Editing a nanobody against a filarial dynein light chain

A glutamine on a helix of the Filarioidea dynein light chain, our target, sits among several residues of the starting nanobody. Its amide can both give and accept hydrogen bonds, and around it lie acidic side chains and a small hydrophobic patch. All structures and outcomes here are computed predictions, judged at the interface rather than measured.

Target sequence: MFNRQPFSQLRRQSRRWHNSSKKSRPPEITIRSTDFNEQLQEVVKENVKQAMNRCSTENEVASFLKRKFDELEGPCWNCIVGRNFGSHVECTSYIHLIYCKISVILYKID

Starting nanobody: QVQLQESGGGLVQPGGSLRLSCAASGRLRKPLTLSWFRQAPGKEREFVAVALWIDNTAFYADSVQGRFTVSRDDAKNTVYLQMNSLKPEDTAVYYCAIGDRVSARRLRDYWGQGTQVTVSA

Computed backbone of the complex, before any changes:
């Protein structure tokens, strides 16, 4: 158990993930590129908020979003969540958004 | 051709309730979403609510959460927005929309013409 420092570690971790707290206002979801219509974009935004509130890691957020969209439109959706990465995917349908400097790419391949 | 027609708007006092209806005509291929948006004068259209066609899971803008409820009556091909505890800030033209998966790559939105809701004493 190295570097177990309670308050500074908790505040730092909380600031990174939970600083965009549930009731403070930044509607910080920015749509970068998508072929979704306006209605489906709102569905994604709400699911991203739920994922960020419920999940602790980027991998959990990706799994959460993928599963929600498999339920909505059928398999197989894919999701990549992270900060600074490049990507290039061939896909049938997709959305790329930024939330609190975290990039989310949700896409489907036929 | 799918056409949507809203109704049920009107003038109501603060704290009152209204139920908006959105009648759909025509054939949808694979409907995914039904939603309500609103636009106040001089402002951009803003999201109010969306429900998933498959299971009626609904999401709401923070400003209306707990006061508005979306529902659907498939027998009447009609979508509803129940608006309770109305505030002057809810004054706007309300639009319904249905999102339809018309092909593997194309989603299509169908929009109604809007119905005016005015909340004032």
């Amino acid at each position: 158990m190295f570097n177990r420092q309670p308050f500074s570690q908790l505040r730092r971790q909380s600031r990174r993930w939970h600083n965009s707290s549930k009731k403070s206002r930044p509607p910080e979801i920015t749509i970068r590129s998508t072929d979704f219509n306006e209605q489906l974009q709102e569905v994604v935004k709400e699911n991203v908020k739920q994922a960020m509130n419920r999940c602790s890691t980027e991998n959990e957020v990706a799994s959460f979003l993928k599963r929600k969209f498999d339920e909505l439109e059928g398999p197989c959706w894919n999701c990549i969540v992270g900060r600074n990465f490049g990507s290039h995917v061939e896909c049938t349908s997709y959305i790329h958004l930024i939330y609190c400097k975290i990039s989310v790419i949700l896409y489907k391949i036929d | 051709q799918v056409q949507l027609q809203e109704s049920g708007g009107g003038l109501v006092q603060p704290g009152g309730s209204l139920r908006l209806s959105c009648a759909a005509s025509g054939r949808l291929r694979k409907p995914l979403t039904l939603s309500w948006f609103r636009q106040a004068p001089g402002k951009e259209r803003e999201f109010v609510a969306v429900a998933l066609w498959i299971d009626n899971t609904a999401f709401y803008a923070d400003s209306v959460q707990g006061r508005f409820t979306v529902s659907r009556d498939d027998a009447k091909n009609t979508v509803y927005l129940q608006m309770n505890s109305l505030k002057p800030e809810d004054t706007a033209v309300y639009y319904c929309a249905i999102g339809d998966r018309v092909s593997a790559r194309r989603l299509r939105d169908y929009w109604g013409q809007g119905t005016q809701v005015t909340v004032s004493a």

Numbering is sequential along each chain and follows no antibody scheme. The glutamine is the target's Q39, which hydrogen-bonds with the binder's T33, S35, D109 and G99 backbone. The target's L40, V43 and L72 form the hydrophobic patch, while its E38, E42, E46 and E73 supply negative charge. Every edit is to the binder, and each candidate is built from and compared with the best design so far, the incumbent.

The first candidate is G99L+R105G, both in CDR3. G99 reaches target Q39 through its backbone, while R105 hydrogen-bonds to the backbone of target C91 and rests on T92. With both edits in place, predicted binding stays about level, and the incumbent stands. L99 keeps the backbone bond and meets the target's N37 and L40, but binder L107 loses those same partners, T33 stops packing against the glutamine, and G105 makes no lasting contact. Gains and losses may cancel.

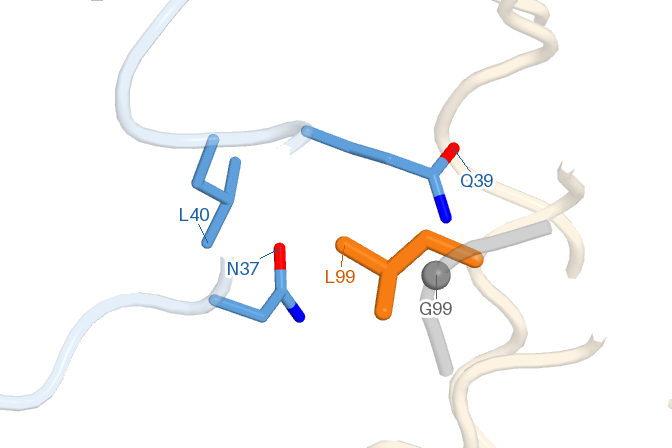
G99L beside target N37, Q39 and L40, with the old side chain gray, the new one orange and target residues blue. The close-ups each come from a single predicted structure, whose polar contacts are dashed; only those that persist from model to model count as bonds in the text.

S35L+D109T replaces two polar residues: S35 hydrogen-bonds to target Q39, and D109 to both N37 and Q39. This variant is predicted to engage the target far less strongly than the incumbent does. It has no reliable placement, so new contacts cannot be read. Leucine cannot stand in for a hydrogen-bonding hydroxyl, though either edit could be responsible.

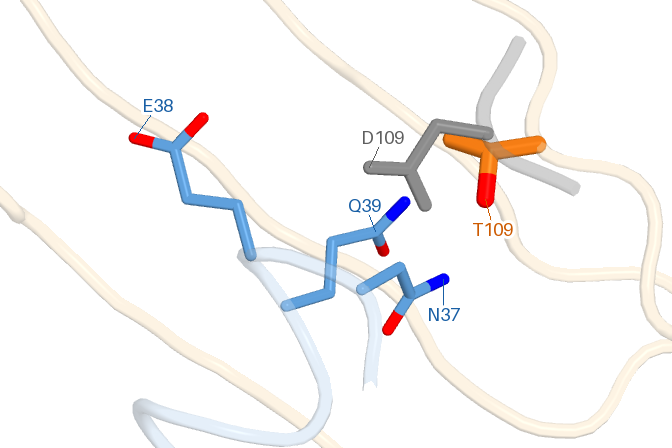
D109T, overlaid on the incumbent's pose, with target N37, E38 and Q39.

In L107I+R108L, the old L107 lies against the target's N37 and L40, while R108 has no regular partner there. The modelled grip loosens. I107 only grazes those two residues, and L108 stays out of contact. Isoleucine branches closer to the backbone than leucine and may fit less well, while losing a positive charge could matter near an acidic surface.

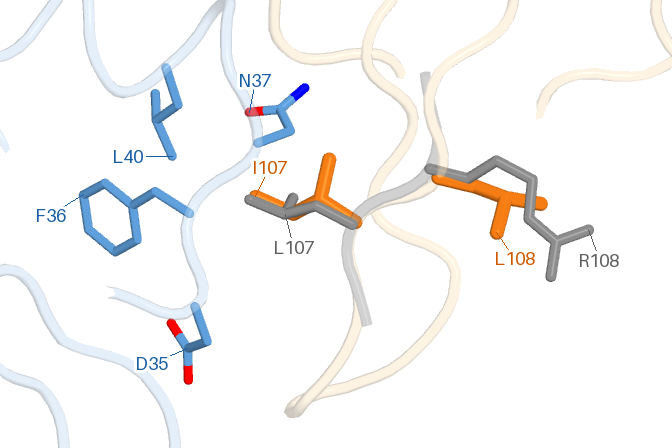
L107I+R108L with target D35, F36, N37 and L40.

Next comes T33L+L52I. T33 in CDR1 hydrogen-bonds to target Q39, and L52 in CDR2 touches target V43 and L72. Binding rises in the model, and this candidate becomes the incumbent. L33 spans the target's Q39, L40 and V43, while I52 keeps only L72, which binder L32 now also reaches. Hydrogen bonds to the glutamine from positions 33 and 99 disappear, so covering the hydrophobic patch seems to outweigh them.

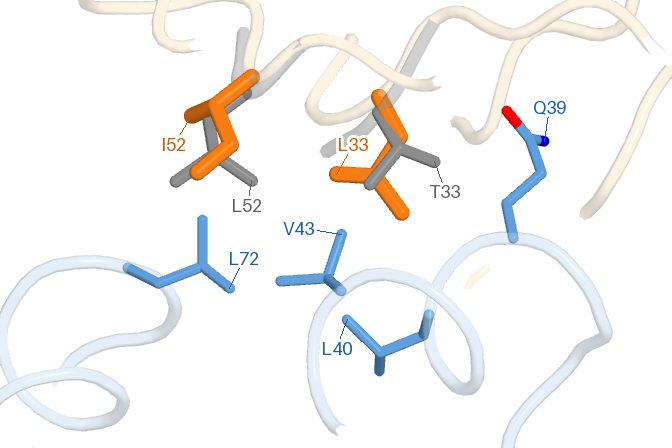
T33L+L52I with target Q39, L40, V43 and L72.

S35Y+V50F puts rings in place of S35, a partner of target Q39, and V50, which leans on target V43. Predicted affinity declines sharply, and no dependable complex emerges. The likeliest reading is that one or both positions lack room for an aromatic side chain.

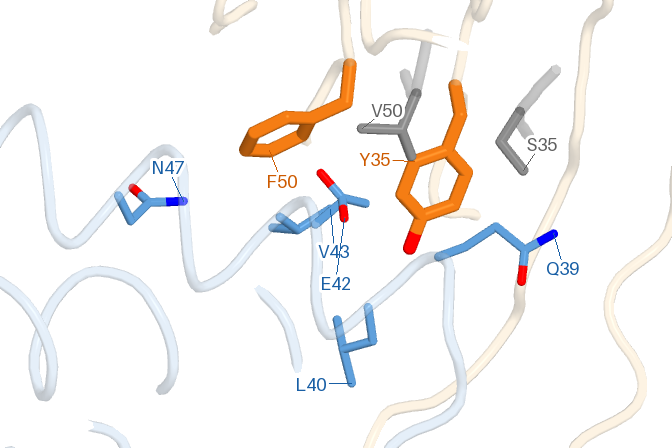
S35Y+V50F with target Q39, L40, E42, V43 and N47.

In I54V+G99L, I54 has no lasting target contact, and G99 now only brushes target Q39. With these edits in place, predicted binding rises, and both are carried forward. V54 remains out of contact, while L99 settles against the target's N37 and L40, although binder L32, R105 and L107 each give up some packing. The new leucine plausibly fills space that glycine leaves empty. Its earlier, level result comes with a different partner edit and background, so its own contribution is not isolated.

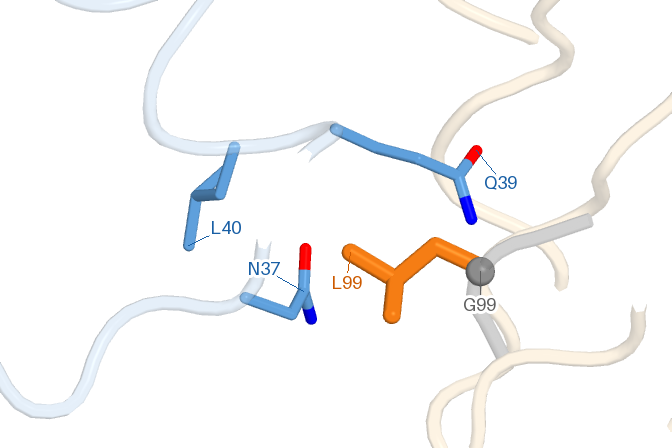
G99L with target N37, Q39 and L40.

R101Y+D109Y removes two charges from CDR3. R101 forms a salt bridge with target E73, and D109 by now only skims target N37 and Q39. The variant is expected to engage the target far more weakly than the incumbent, and its position is uncertain. Tyrosine cannot supply the salt bridge, and the rings may also be hard to accommodate.

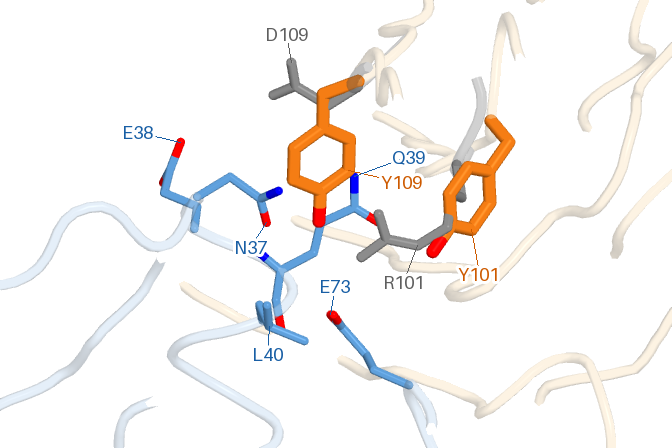
R101Y+D109Y, overlaid on the incumbent's pose, with target N37, E38, Q39, L40 and E73.

L34I+I52D alters two marginal contacts, L34 with target Q39 and I52 with target L72. The computed grip loosens. I34 loses touch, and D52 stays at the edge of the target's leucine. Binder R105 gains a salt bridge to target D110, but binder D55 comes close to the like-charged target E71. Extra negative charge probably suits neither the hydrophobic patch nor its acidic rim.

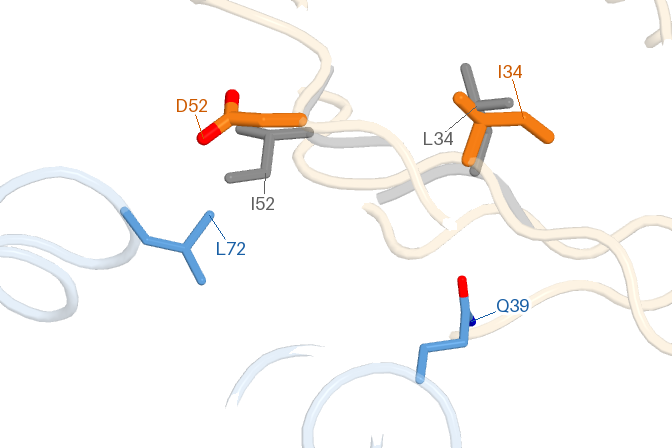
L34I+I52D with target Q39 and L72.

L34M+R101K changes the leucine that grazes target Q39 and the arginine paired with target E73. Binding rises, according to the model, making this the new incumbent. M34 still hardly meets the target. K101 keeps the salt bridge and adds a hydrogen bond to the backbone of E73, and binder L107 now rests on that glutamate too. This fuller hold seems to outweigh the lysine's closeness to the target's positive K108, though an indirect contribution from M34 is possible.

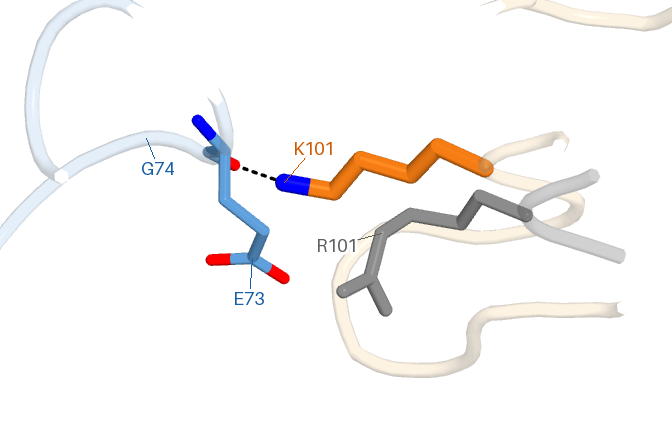
R101K with target E73 and G74.

L32I+L33S edits neighbours in CDR1: L32 lies on target E73, and L33 now covers target Q39, L40, V43 and L72. Predicted affinity declines steeply, with no trustworthy bound arrangement. Serine is small and polar, so uncovering the hydrophobic patch is a likely cause, perhaps compounded by the altered branching at 32.

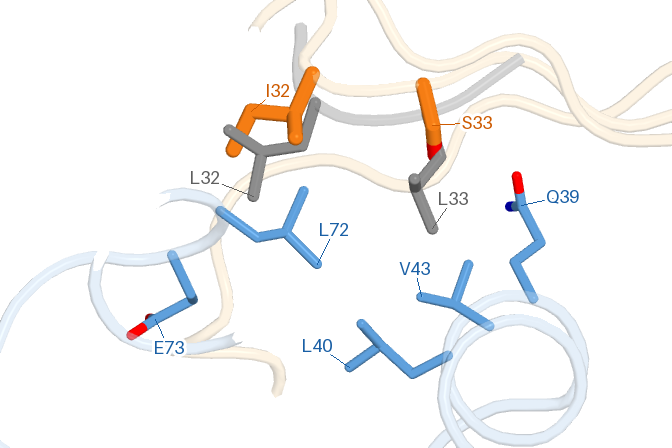
L32I+L33S, overlaid on the incumbent's pose, with target Q39, L40, V43, L72 and E73.

In L107F+D109Q, L107 starts against target E73, and D109 at the fringe of target N37 and Q39. With the pair in place, modelled binding falls. F107 keeps its partner, and Q109 packs against both of its own, hydrogen-bonding to Q39. However, binder K101 loses its salt bridge to target E73, which suggests that local gains can be outweighed elsewhere in the loop.

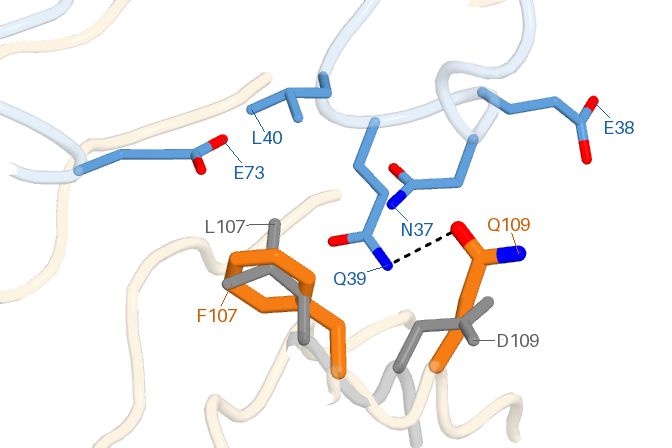
L107F+D109Q with target N37, E38, Q39, L40 and E73.

S35F+K101N replaces the serine bonded to target Q39 and the lysine bonded to target E73. This variant is predicted to engage the target much less strongly than the incumbent, and it cannot be placed with confidence. One edit removes a hydroxyl and adds bulk, while the other removes a charge, and either might be enough.

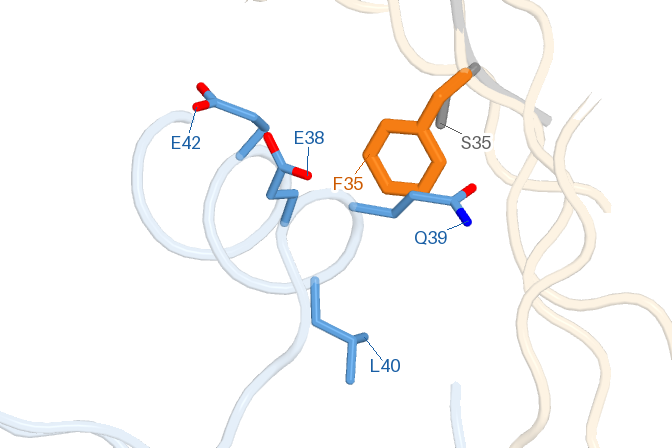
S35F, overlaid on the incumbent's pose, with target E38, Q39, L40 and E42.

L32N+L99F exchanges the leucines resting on target E73 and L40, respectively. The predicted grip loosens greatly. N32 only brushes target L72 and E73, and F99 meets target N37 in place of L40. Binder I52 and D109 gain contacts, but at target E73 both the K101 backbone bond and the L107 packing vanish. A poorer fit around L40 and E73 probably dominates.

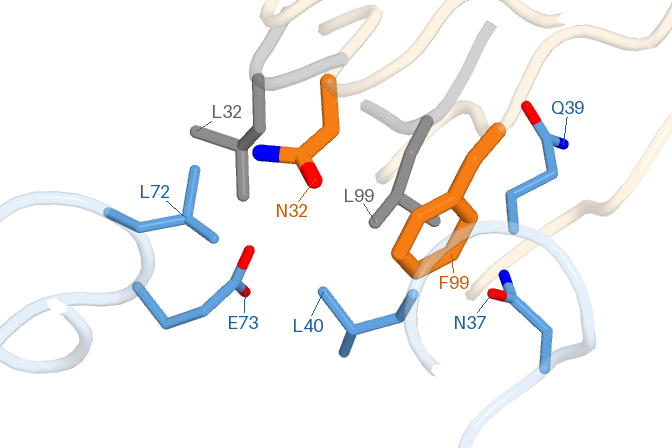
L32N+L99F with target N37, Q39, L40, L72 and E73.

In F59H+K101N, F59 lies against target E46, and K101 holds target E73. Binding drops sharply in the model. H59 preserves its contact, whereas N101 has no steady partner and binder L107 also leaves the glutamate. This points to the missing lysine as the main cost, without clearing the histidine.

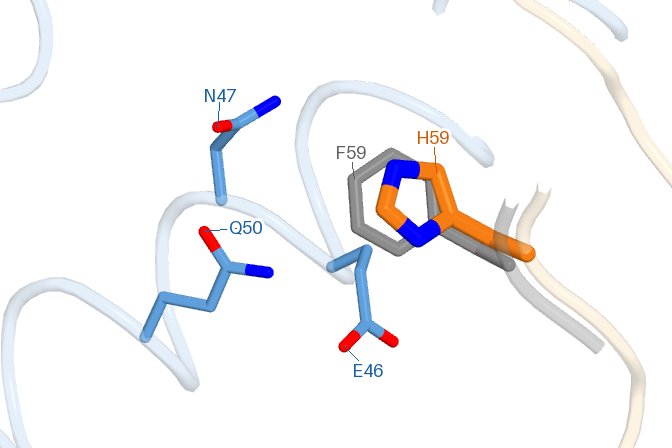
F59H with target E46, N47 and Q50.

L32N+L33V returns to the leucines on target E73 and the hydrophobic patch. Computed affinity declines a great deal, and the binder shifts. N32 contacts target L72 and bonds to its backbone, but V33 reaches only target V43. Binder V54 and D55 find the target's E71 and K68, while V50 loses its packing and K101 its salt bridge. Valine may be too short to span the patch, and the new contacts apparently do not compensate.

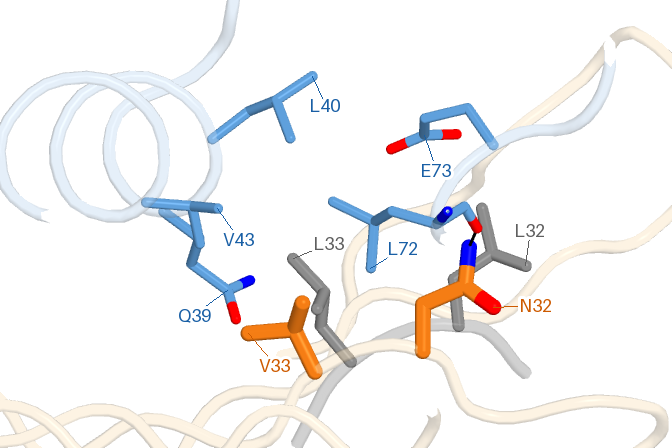
L32N+L33V with target Q39, L40, V43, L72 and E73.

F59R+I98N replaces the ring on target E46 and an isoleucine that scarcely meets target Q39. With these edits, predicted binding falls steeply, and no reliable pose remains. Arginine beside glutamate looks reasonable, so the contacts do not explain this. Perhaps the ring is needed, or I98 supports the base of CDR3.

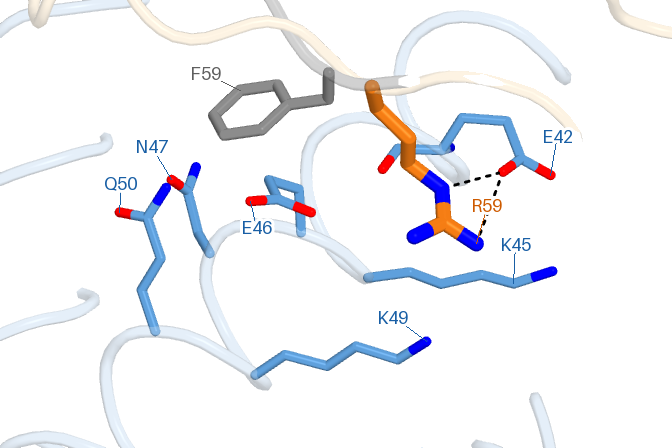
F59R with target E42, K45, E46, N47, K49 and Q50.

L33F+I98N changes the leucine spanning the target's hydrophobic patch, along with the same lightly touching isoleucine. The variant is expected to engage the target far less strongly than the incumbent, and its placement is unresolved. Phenylalanine may be too bulky here, but I98N could equally account for the result.

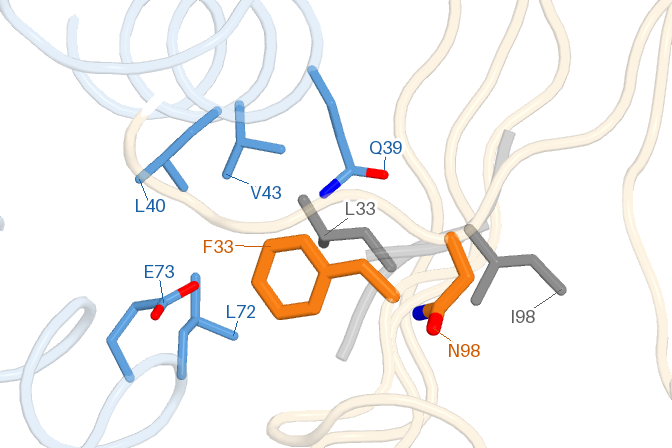
L33F+I98N with target Q39, L40, V43, L72 and E73.

L33T+K101R restores two starting residues in place of the leucine on the patch and the lysine on target E73. The modelled grip loosens greatly, leaving no convincing pose. Both restored residues make contacts in the starting design, so context seems to matter: the other retained edits may depend on L33, K101 or both.

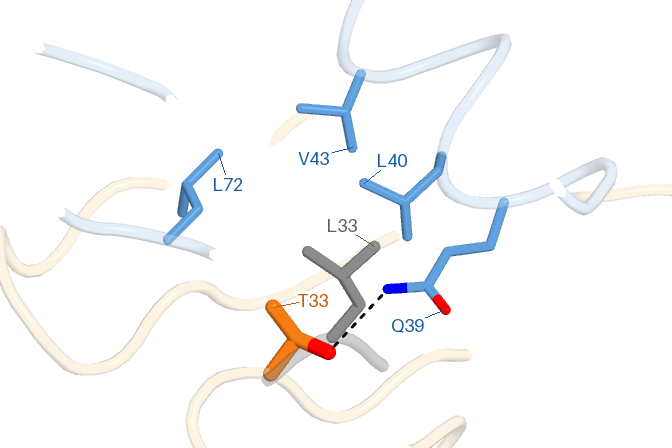
L33T with target Q39, L40, V43 and L72.

In S35A+I98N, S35 hydrogen-bonds to target Q39, which I98 only grazes. Predicted affinity declines sharply, again without a dependable complex. Alanine is too small to crowd the site, so the lost hydroxyl or the polar residue at 98 is the more likely cause.

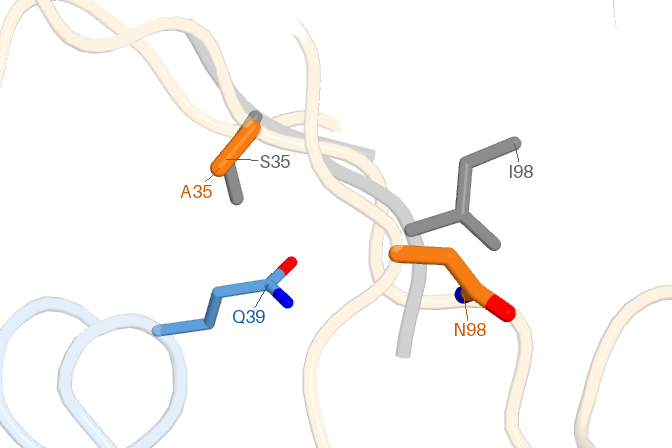
S35A+I98N, overlaid on the incumbent's pose, with target Q39.

The best design overall is the standing incumbent, T33L+L34M+L52I+I54V+G99L+R101K. It is predicted to bind far better than the starting nanobody, and its interface is modelled with confidence.

Final nanobody: QVQLQESGGGLVQPGGSLRLSCAASGRLRKPLLMSWFRQAPGKEREFVAVAIWVDNTAFYADSVQGRFTVSRDDAKNTVYLQMNSLKPEDTAVYYCAILDKVSARRLRDYWGQGTQVTVSA

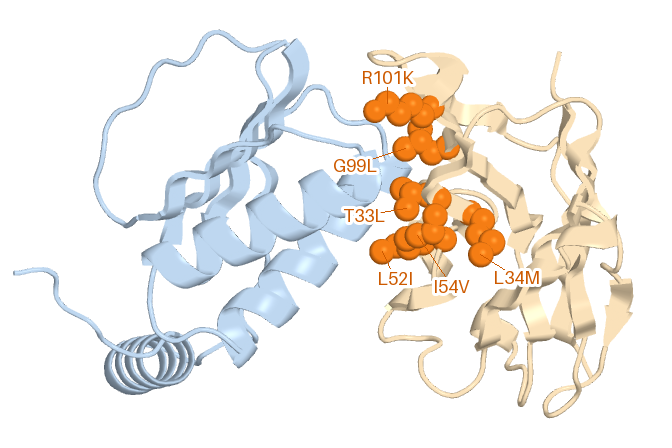
The whole final complex, with the target pale blue, the binder pale orange and side chains that differ from the start as orange spheres.

The predictions favor a binder that covers the target's hydrophobic patch with aliphatic side chains of the right reach. Leucine at 33 spans target Q39, L40, V43 and L72, supported by leucine at 99 on L40 and valine at 50 on V43. At 35 they favor serine, small and able to hydrogen-bond to Q39. At target E73 they favor a positive residue at 101, lysine in the best design, with leucines at 32 and 107 alongside. The binder's F37, R45, F47 and W111 meet target E38 and E42, though no edit tests them, and its F59 rests on target E46.

The predictions disfavor bulk at 35, shorter or polar residues in place of the leucines at 32 and 33, loss of the charge at 101, an acid at 52 and asparagine at 98. Every candidate that introduces phenylalanine or tyrosine also fares worse. Since all edits come in pairs, these preferences are inferences, strongest where several candidates agree: keep the patch covered, the serine beside target Q39 and the salt bridge to target E73.